Nanobody design against a Nocardioides DUF3806 domain-containing protein

Target sequence: MPWFRKSSAEGPAPEATPGATETTPPAVERLTEDEVEWVRATIAELAEQGVRLGDIDDLGRHYDELLEGWLRLREADRPEPSGVLDQIGLAFGQHLADHTGLEWCVATDAQGVTIALHRPRTPGRVLLFPVDMVSKRWAAQETRVLPALARATIDAVLQIP

Starting nanobody (VHH): QVQLQESGGGLVQAGGSLRLSCTVSGRISSNGAMGWFRQAAGKGREFVAAMRWSSGSTYHTDSVKGRFTISKDSAKNTMYLQMNSLKPEDTAVYYCAHRDSFGSLFSQSGDLNWGQGTQVTVSS

The site centred on target strand and loop residues from V106 to I115, together with helical E35 and W38. The binder met it with framework F47, CDR2 residues R52 and Y59, and CDR3. All structures and binding outcomes here were computed predictions, and none was measured experimentally. Numbering runs sequentially along each chain, without an antibody scheme. Each trial edited the incumbent, meaning the best design so far; edited positions are always the binder's.

1. The edits were A to V at position 50, R to P at 52 and F to Y at 106. A50 had grazed target V113, R52 had rested against target W38, and F106 had shared a backbone hydrogen bond with V113. Predicted affinity was lower, and the start remained the incumbent. V50 met target V113 and Y106 met target Q111, G112 and T114, but P52 had no stable partner. Two backbone bonds to the target strand disappeared, which may have outweighed the added packing.

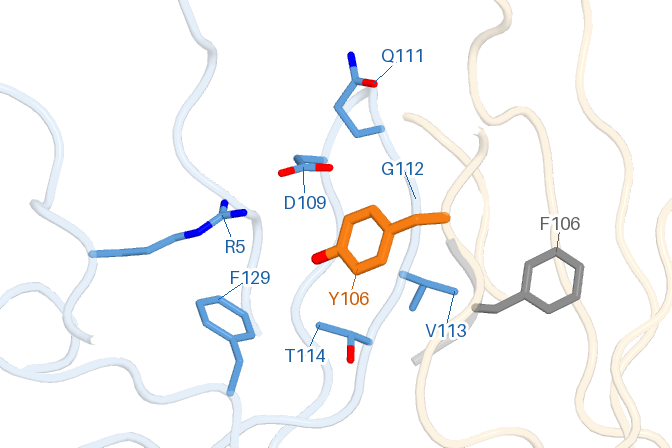
F to Y at position 106 near target Q111, G112 and T114, with the old binder overlaid on the new pose (old side chain gray, new orange, target blue). Each close-up shows one of several predicted models, with close polar atoms joined by dashes; only those that persist from model to model count as bonds in the text.

2. Two CDR3 edits came together: D to N at position 100 and F to G at 102. D100 had lacked a steady contact, and F102 had only brushed target V113. The pair was predicted to boost binding and was kept. G102 lay lightly against target G83 and D86, while N100 remained unengaged. In the shifted pose, binder R99 formed a salt bridge with target D86, and binder L105 reached target V106 and V113. Shedding bulk and negative charge perhaps let the loop settle nearer an acidic surface.

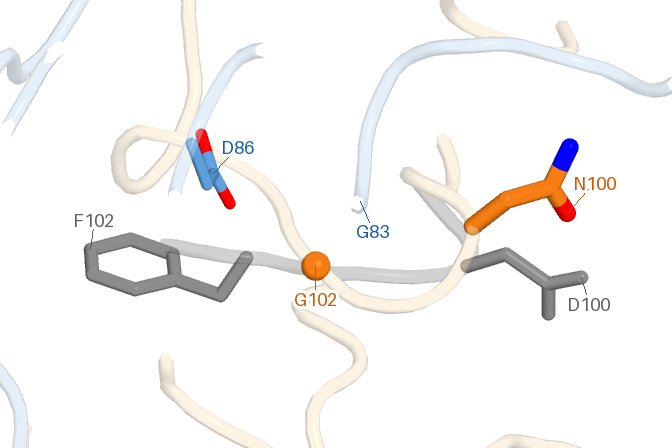
F to G at position 102 and D to N at 100, overlaid on the new pose, with target G83 and D86.

3. The sole edit was S to G at position 107, where serine had hydrogen-bonded to the backbone of target Q111. The variant scored below the incumbent and was dropped. Glycine only skimmed target R5 and Q111, and neighbouring binder Q108 lost its bonds to target A110 and Q111. Serine probably helped hold this stretch in place, whereas glycine added flexibility.

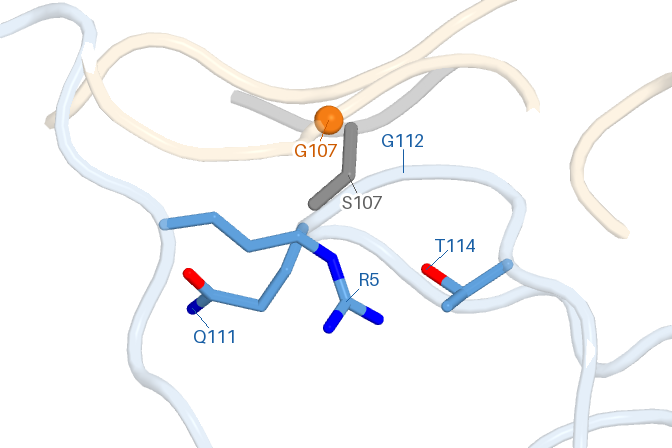
S to G at position 107, with target R5, Q111, G112 and T114.

4. This trial combined R to K at position 52, S to E at 57 and S to Y at 107. R52 had touched target W38, S57 had been free, and S107 had bonded to target Q111. The set was predicted to diminish binding and was discarded. Y107 hydrogen-bonded to target D109, but K52 no longer reached W38. E57 bonded to target T32 while sitting near target D34 and E35, so charge repulsion plausibly contributed.

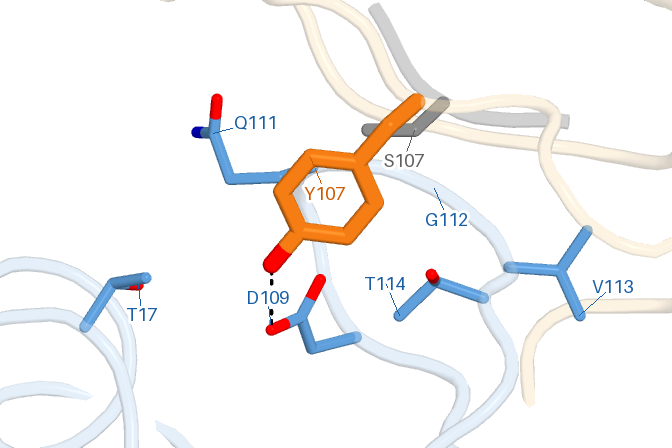
S to Y at position 107, with target D109, Q111, G112 and T114.

5. S to R at position 107 was tried alone, replacing the serine bonded to the backbone of target Q111. Predicted affinity was about unchanged, so the incumbent stayed. Arginine made a salt bridge with target D109 and lay along target Q111, G112 and T114. These gains may have been offset by losing the serine's bond and the contact between binder E46 and target A110.

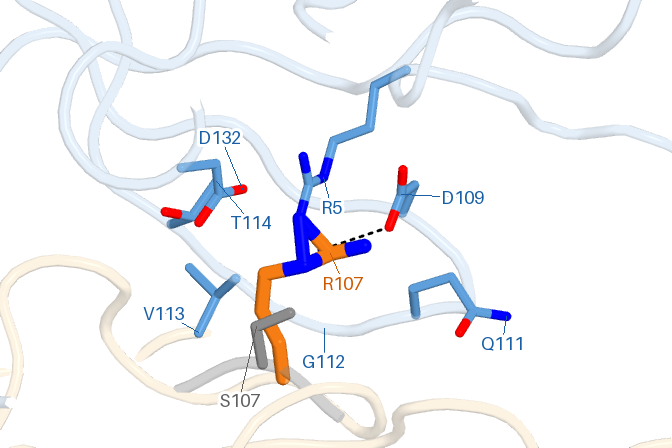
S to R at position 107, with target D109, Q111, T114 and D132.

6. S to R at position 107 returned, alongside S to G at 55 and G to E at 110. S107 had bonded to target Q111, S55 had grazed target D34, and G110 had lacked a partner. This design scored above the incumbent and replaced it. R107 again paired with target D109, G55 still grazed D34, and E110 sat near the like-charged target D132. Binder S57 and S104 gained contacts with target E35 and W38, respectively. Since R107 alone had been neutral, one or both companion edits apparently mattered, though their own contacts did not explain how.

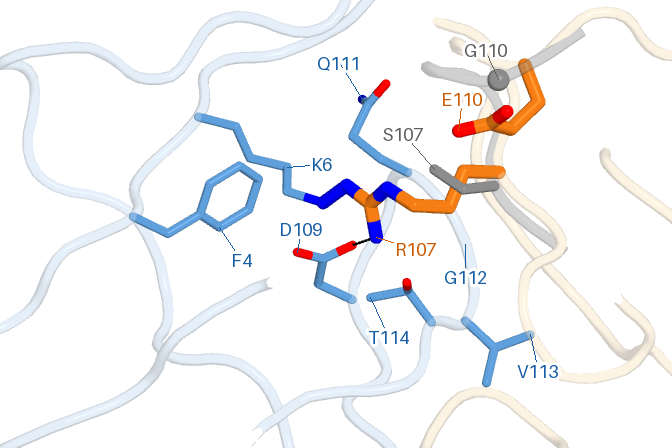
S to R at position 107 and G to E at 110, with target F4, K6, D109 and Q111.

7. The edits were R to Y at position 99 and L to V at 105. R99 had formed a salt bridge with target D86, and L105 had contacted target T114 and V131. The result was a poorer predicted binder and was set aside. Y99 found no lasting contact, and the shorter V105 kept only V131. Either the missing charge pair or the reduced packing could have been responsible.

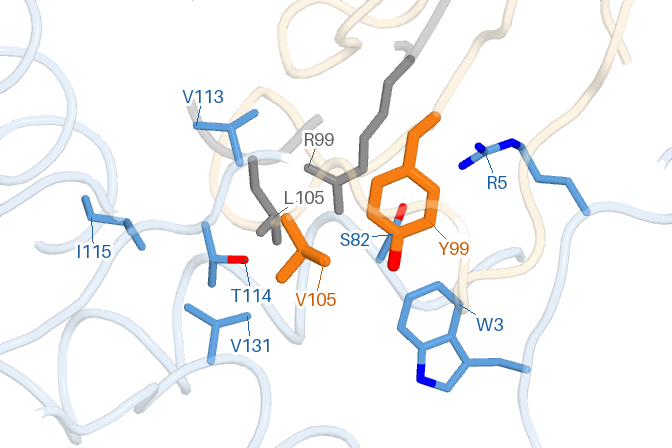
L to V at position 105 and R to Y at 99, with target S82, T114 and V131.

8. S to R was introduced at both position 57 and position 104. S57 had hydrogen-bonded to target T32 and D34 and touched E35, while S104 had leaned on target W38. Predicted affinity was higher, and both edits were carried forward. R57 formed salt bridges with target E29 and E35 and bonded to the backbone of target R30. R104 paired with target D132, bonded to target T114 and S135, and touched V131. Long, positive side chains seemed to suit both acidic patches, although their shares could not be separated.

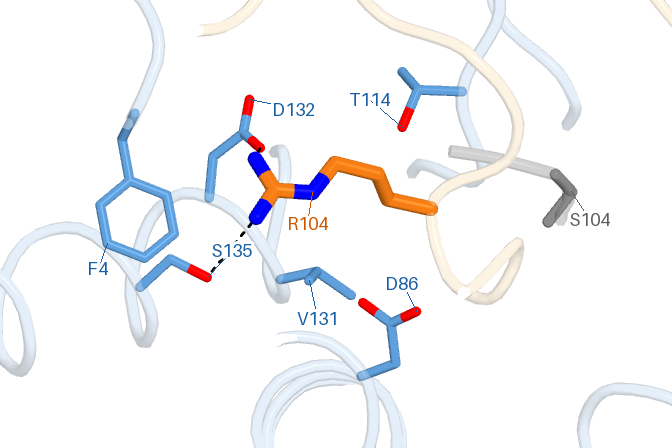
S to R at position 104, overlaid on the new pose, with target T114, V131, D132 and S135.

9. The single edit was L to F at position 105, where leucine had nestled among target W38, V106, V113, T114 and I115. It was predicted to diminish binding, and leucine was retained. Phenylalanine kept those neighbours and added target E35, but the pose moved and binder R52 lost target D34 and W38. The ring was probably too bulky to fit this hydrophobic patch without disturbing CDR2.

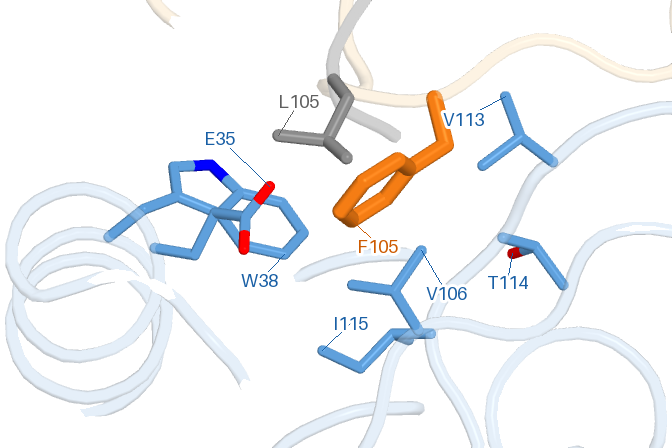
L to F at position 105, with target E35, W38, V106, V113 and I115.

10. R to K at position 104 replaced an arginine that had engaged target T114, V131, D132 and S135. The variant was a better predicted binder and became the incumbent. Lysine gave up S135 but kept the others, including the D132 salt bridge, and its backbone gained hydrogen bonds to target D86 and I115. Binder N100 also bonded to target E80. The slimmer side chain may have let the backbone seat more closely while preserving the charge.

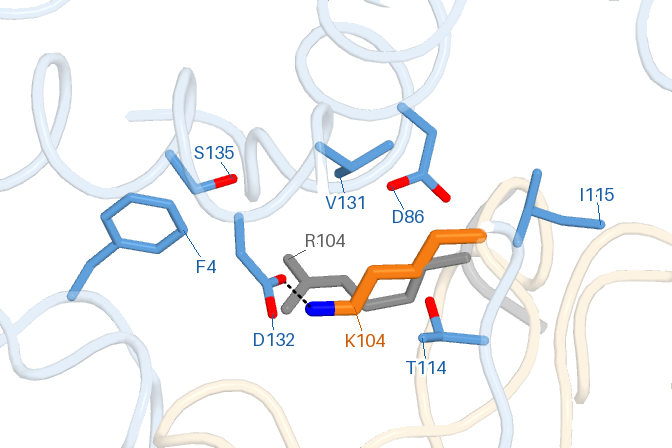
R to K at position 104, with target D86, T114, I115 and D132.

11. Three edits restored starting residues: R to S at position 57, N to D at 100 and E to G at 110. R57 had bridged target E29 and E35, N100 had bonded to target E80, and E110 had touched target W3. The design scored far below the incumbent and was dropped. S57 bonded to target D34 and touched E35, while D100 and G110 held no steady contacts. Losing the salt bridges and placing an acid where E80 could repel it were both plausible costs.

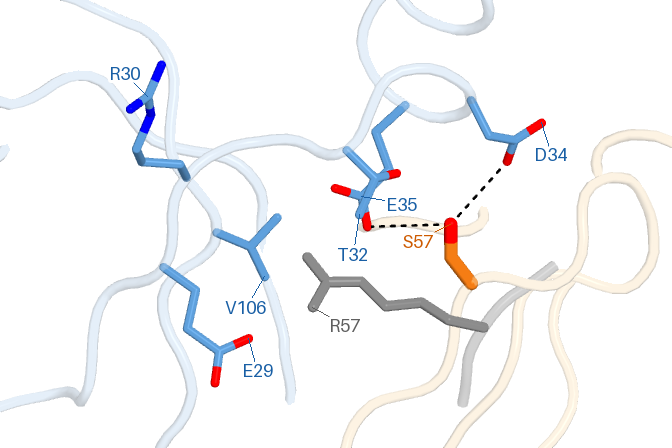
R to S at position 57, with target E29, T32, D34 and E35.

12. This trial made R to E at position 52, Y to Q at 59 and N to D at 100. R52 had rested on target W38, Y59 had bonded to target E35 while covering V106 and V113, and N100 had bonded to target E80. Predicted affinity was much lower, and the incumbent stood. Q59 found hydrogen bonds to target E29 and T108 but left E35 and V106. E52 sat near target E35, and D100 disengaged. Added negative charge and the lost aromatic ring may both have hurt.

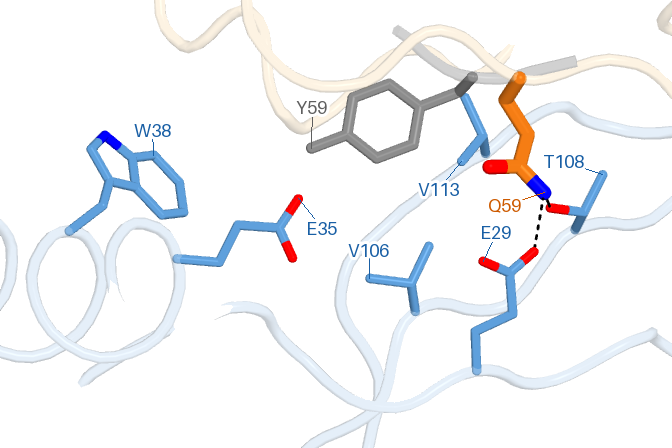
Y to Q at position 59, with target E29, E35, V106, T108 and V113.

13. The edits were S to A at position 101, L to P at 105 and S to N at 109. S101 had bonded to target S82 and D86, L105 had filled the patch beside target W38, and S109 had been unengaged. Together they were predicted to diminish binding sharply, and none was kept. A101 and N109 made only glancing contacts, and P105 retained just target V113 and T114. The loop likely suffered from losing polar anchoring and hydrophobic packing at once.

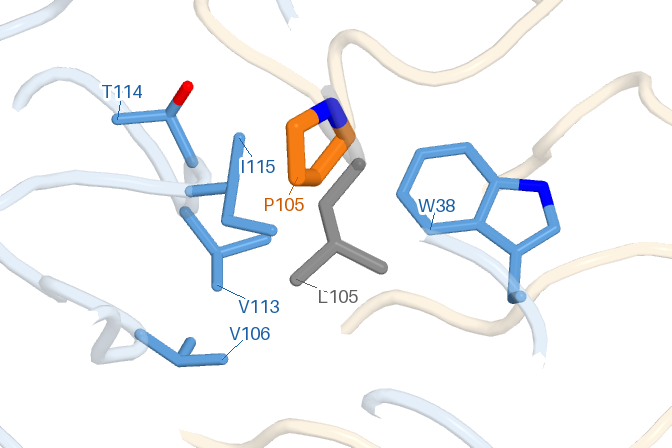
L to P at position 105, with target W38, V106, V113, T114 and I115.

14. Y to L at position 59 was paired with D to S at 111. Y59 had contacted target E35, V106 and V113, and binder D111 had sat near the like-charged target E80. This was a far poorer predicted binder and was discarded. S111 bonded to the backbone of target W3, but L59 touched only V113, and binder R52 left target W38. Tyrosine's ring and hydroxyl may have been worth more than the relief of repulsion, though neither edit was tested alone.

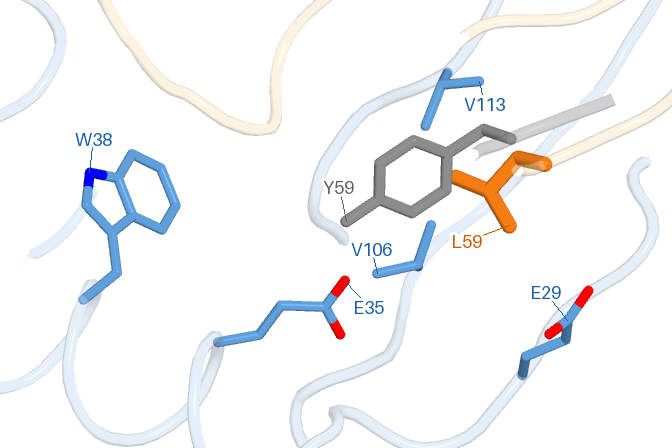
Y to L at position 59, with target E35, W38, V106 and V113.

15. The edits were R to Y at position 107 and E to F at 110. R107 had by now formed salt bridges with both target D109 and D132, and E110 had touched target W3 near target E10. The variant scored far below the incumbent, which stayed. Y107 hydrogen-bonded to D109 and lay along target Q111 to T114, while F110 rested against D132. Neutral rings probably made poor substitutes for the charge pairing at these aspartates.

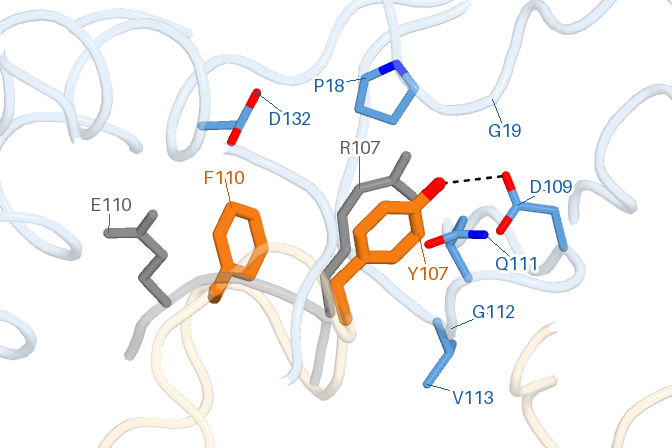
R to Y at position 107 and E to F at 110, with target D109, Q111 and D132.

16. R to P at position 57 came with S to D at 109. R57 had engaged target E29, R30, T32 and E35, whereas S109 had no stable partner. Predicted affinity was lower, and neither edit was kept. P57 merely touched target E35, and the binder's new D109 lay close to target D132. Lost attraction at one patch and added repulsion at another offered a likely explanation.

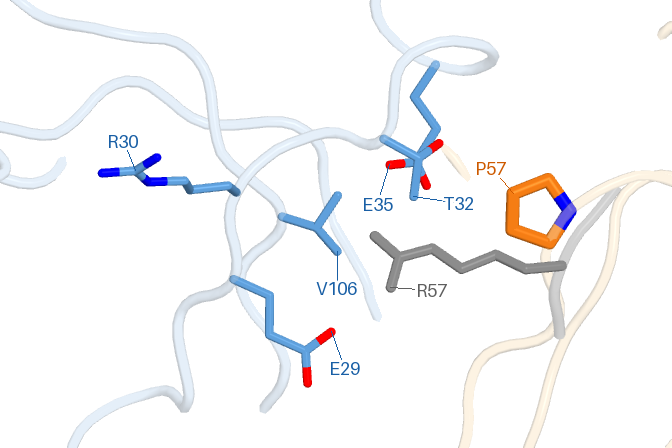
R to P at position 57, with target E29, R30, T32 and E35.

The best design was the incumbent from trial 10, a far better predicted binder than the start, with a confidently modelled interface. It carried G55, R57, N100, G102, K104, R107 and E110.

Final sequence: QVQLQESGGGLVQAGGSLRLSCTVSGRISSNGAMGWFRQAAGKGREFVAAMRWSGGRTYHTDSVKGRFTISKDSAKNTMYLQMNSLKPEDTAVYYCAHRNSGGKLFRQSEDLNWGQGTQVTVSS

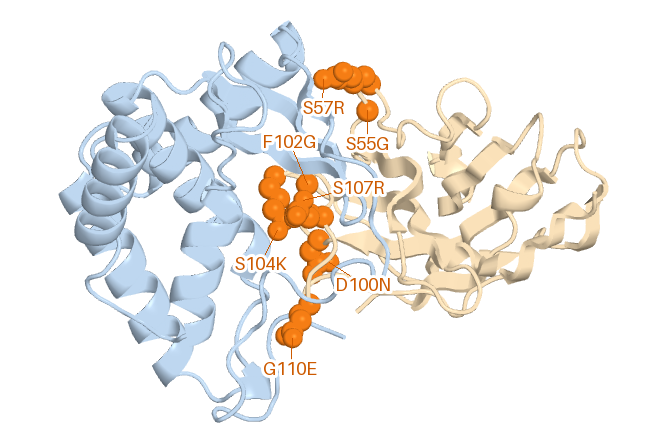
The whole final complex, with the target pale blue, the binder pale orange and side chains that differ from the start as orange spheres.

Against this target, the predictions favored a snug hydrophobic centre surrounded by positive charge. At the centre, binder F47, Y59 and L105 converged on target V113, binder R52 rested on target W38, and the backbones of binder K104, F106 and Q108 paired with target I115, V113 and Q111. Leucine was preferred to phenylalanine at 105. Every design that replaced R52 or Y59 scored lower, although other edits always came with them.

Around that centre, the predictions favored binder R57 facing target E29 and E35, R99 facing target D86, and K104 facing target D132, where lysine outscored arginine. Binder R107 paired with target D109 and D132 but brought no gain when introduced alone. Small, neutral hydrogen-bonding side chains at binder 100 and 101 appeared to suit target E80, S82 and D86. The predictions disfavored glycine at 107 and, in combined edits, proline at 52, 57 or 105 and acids at 52, 57, 100 or 109. Binder E110 was tolerated, so the caution about negative charge depended on position.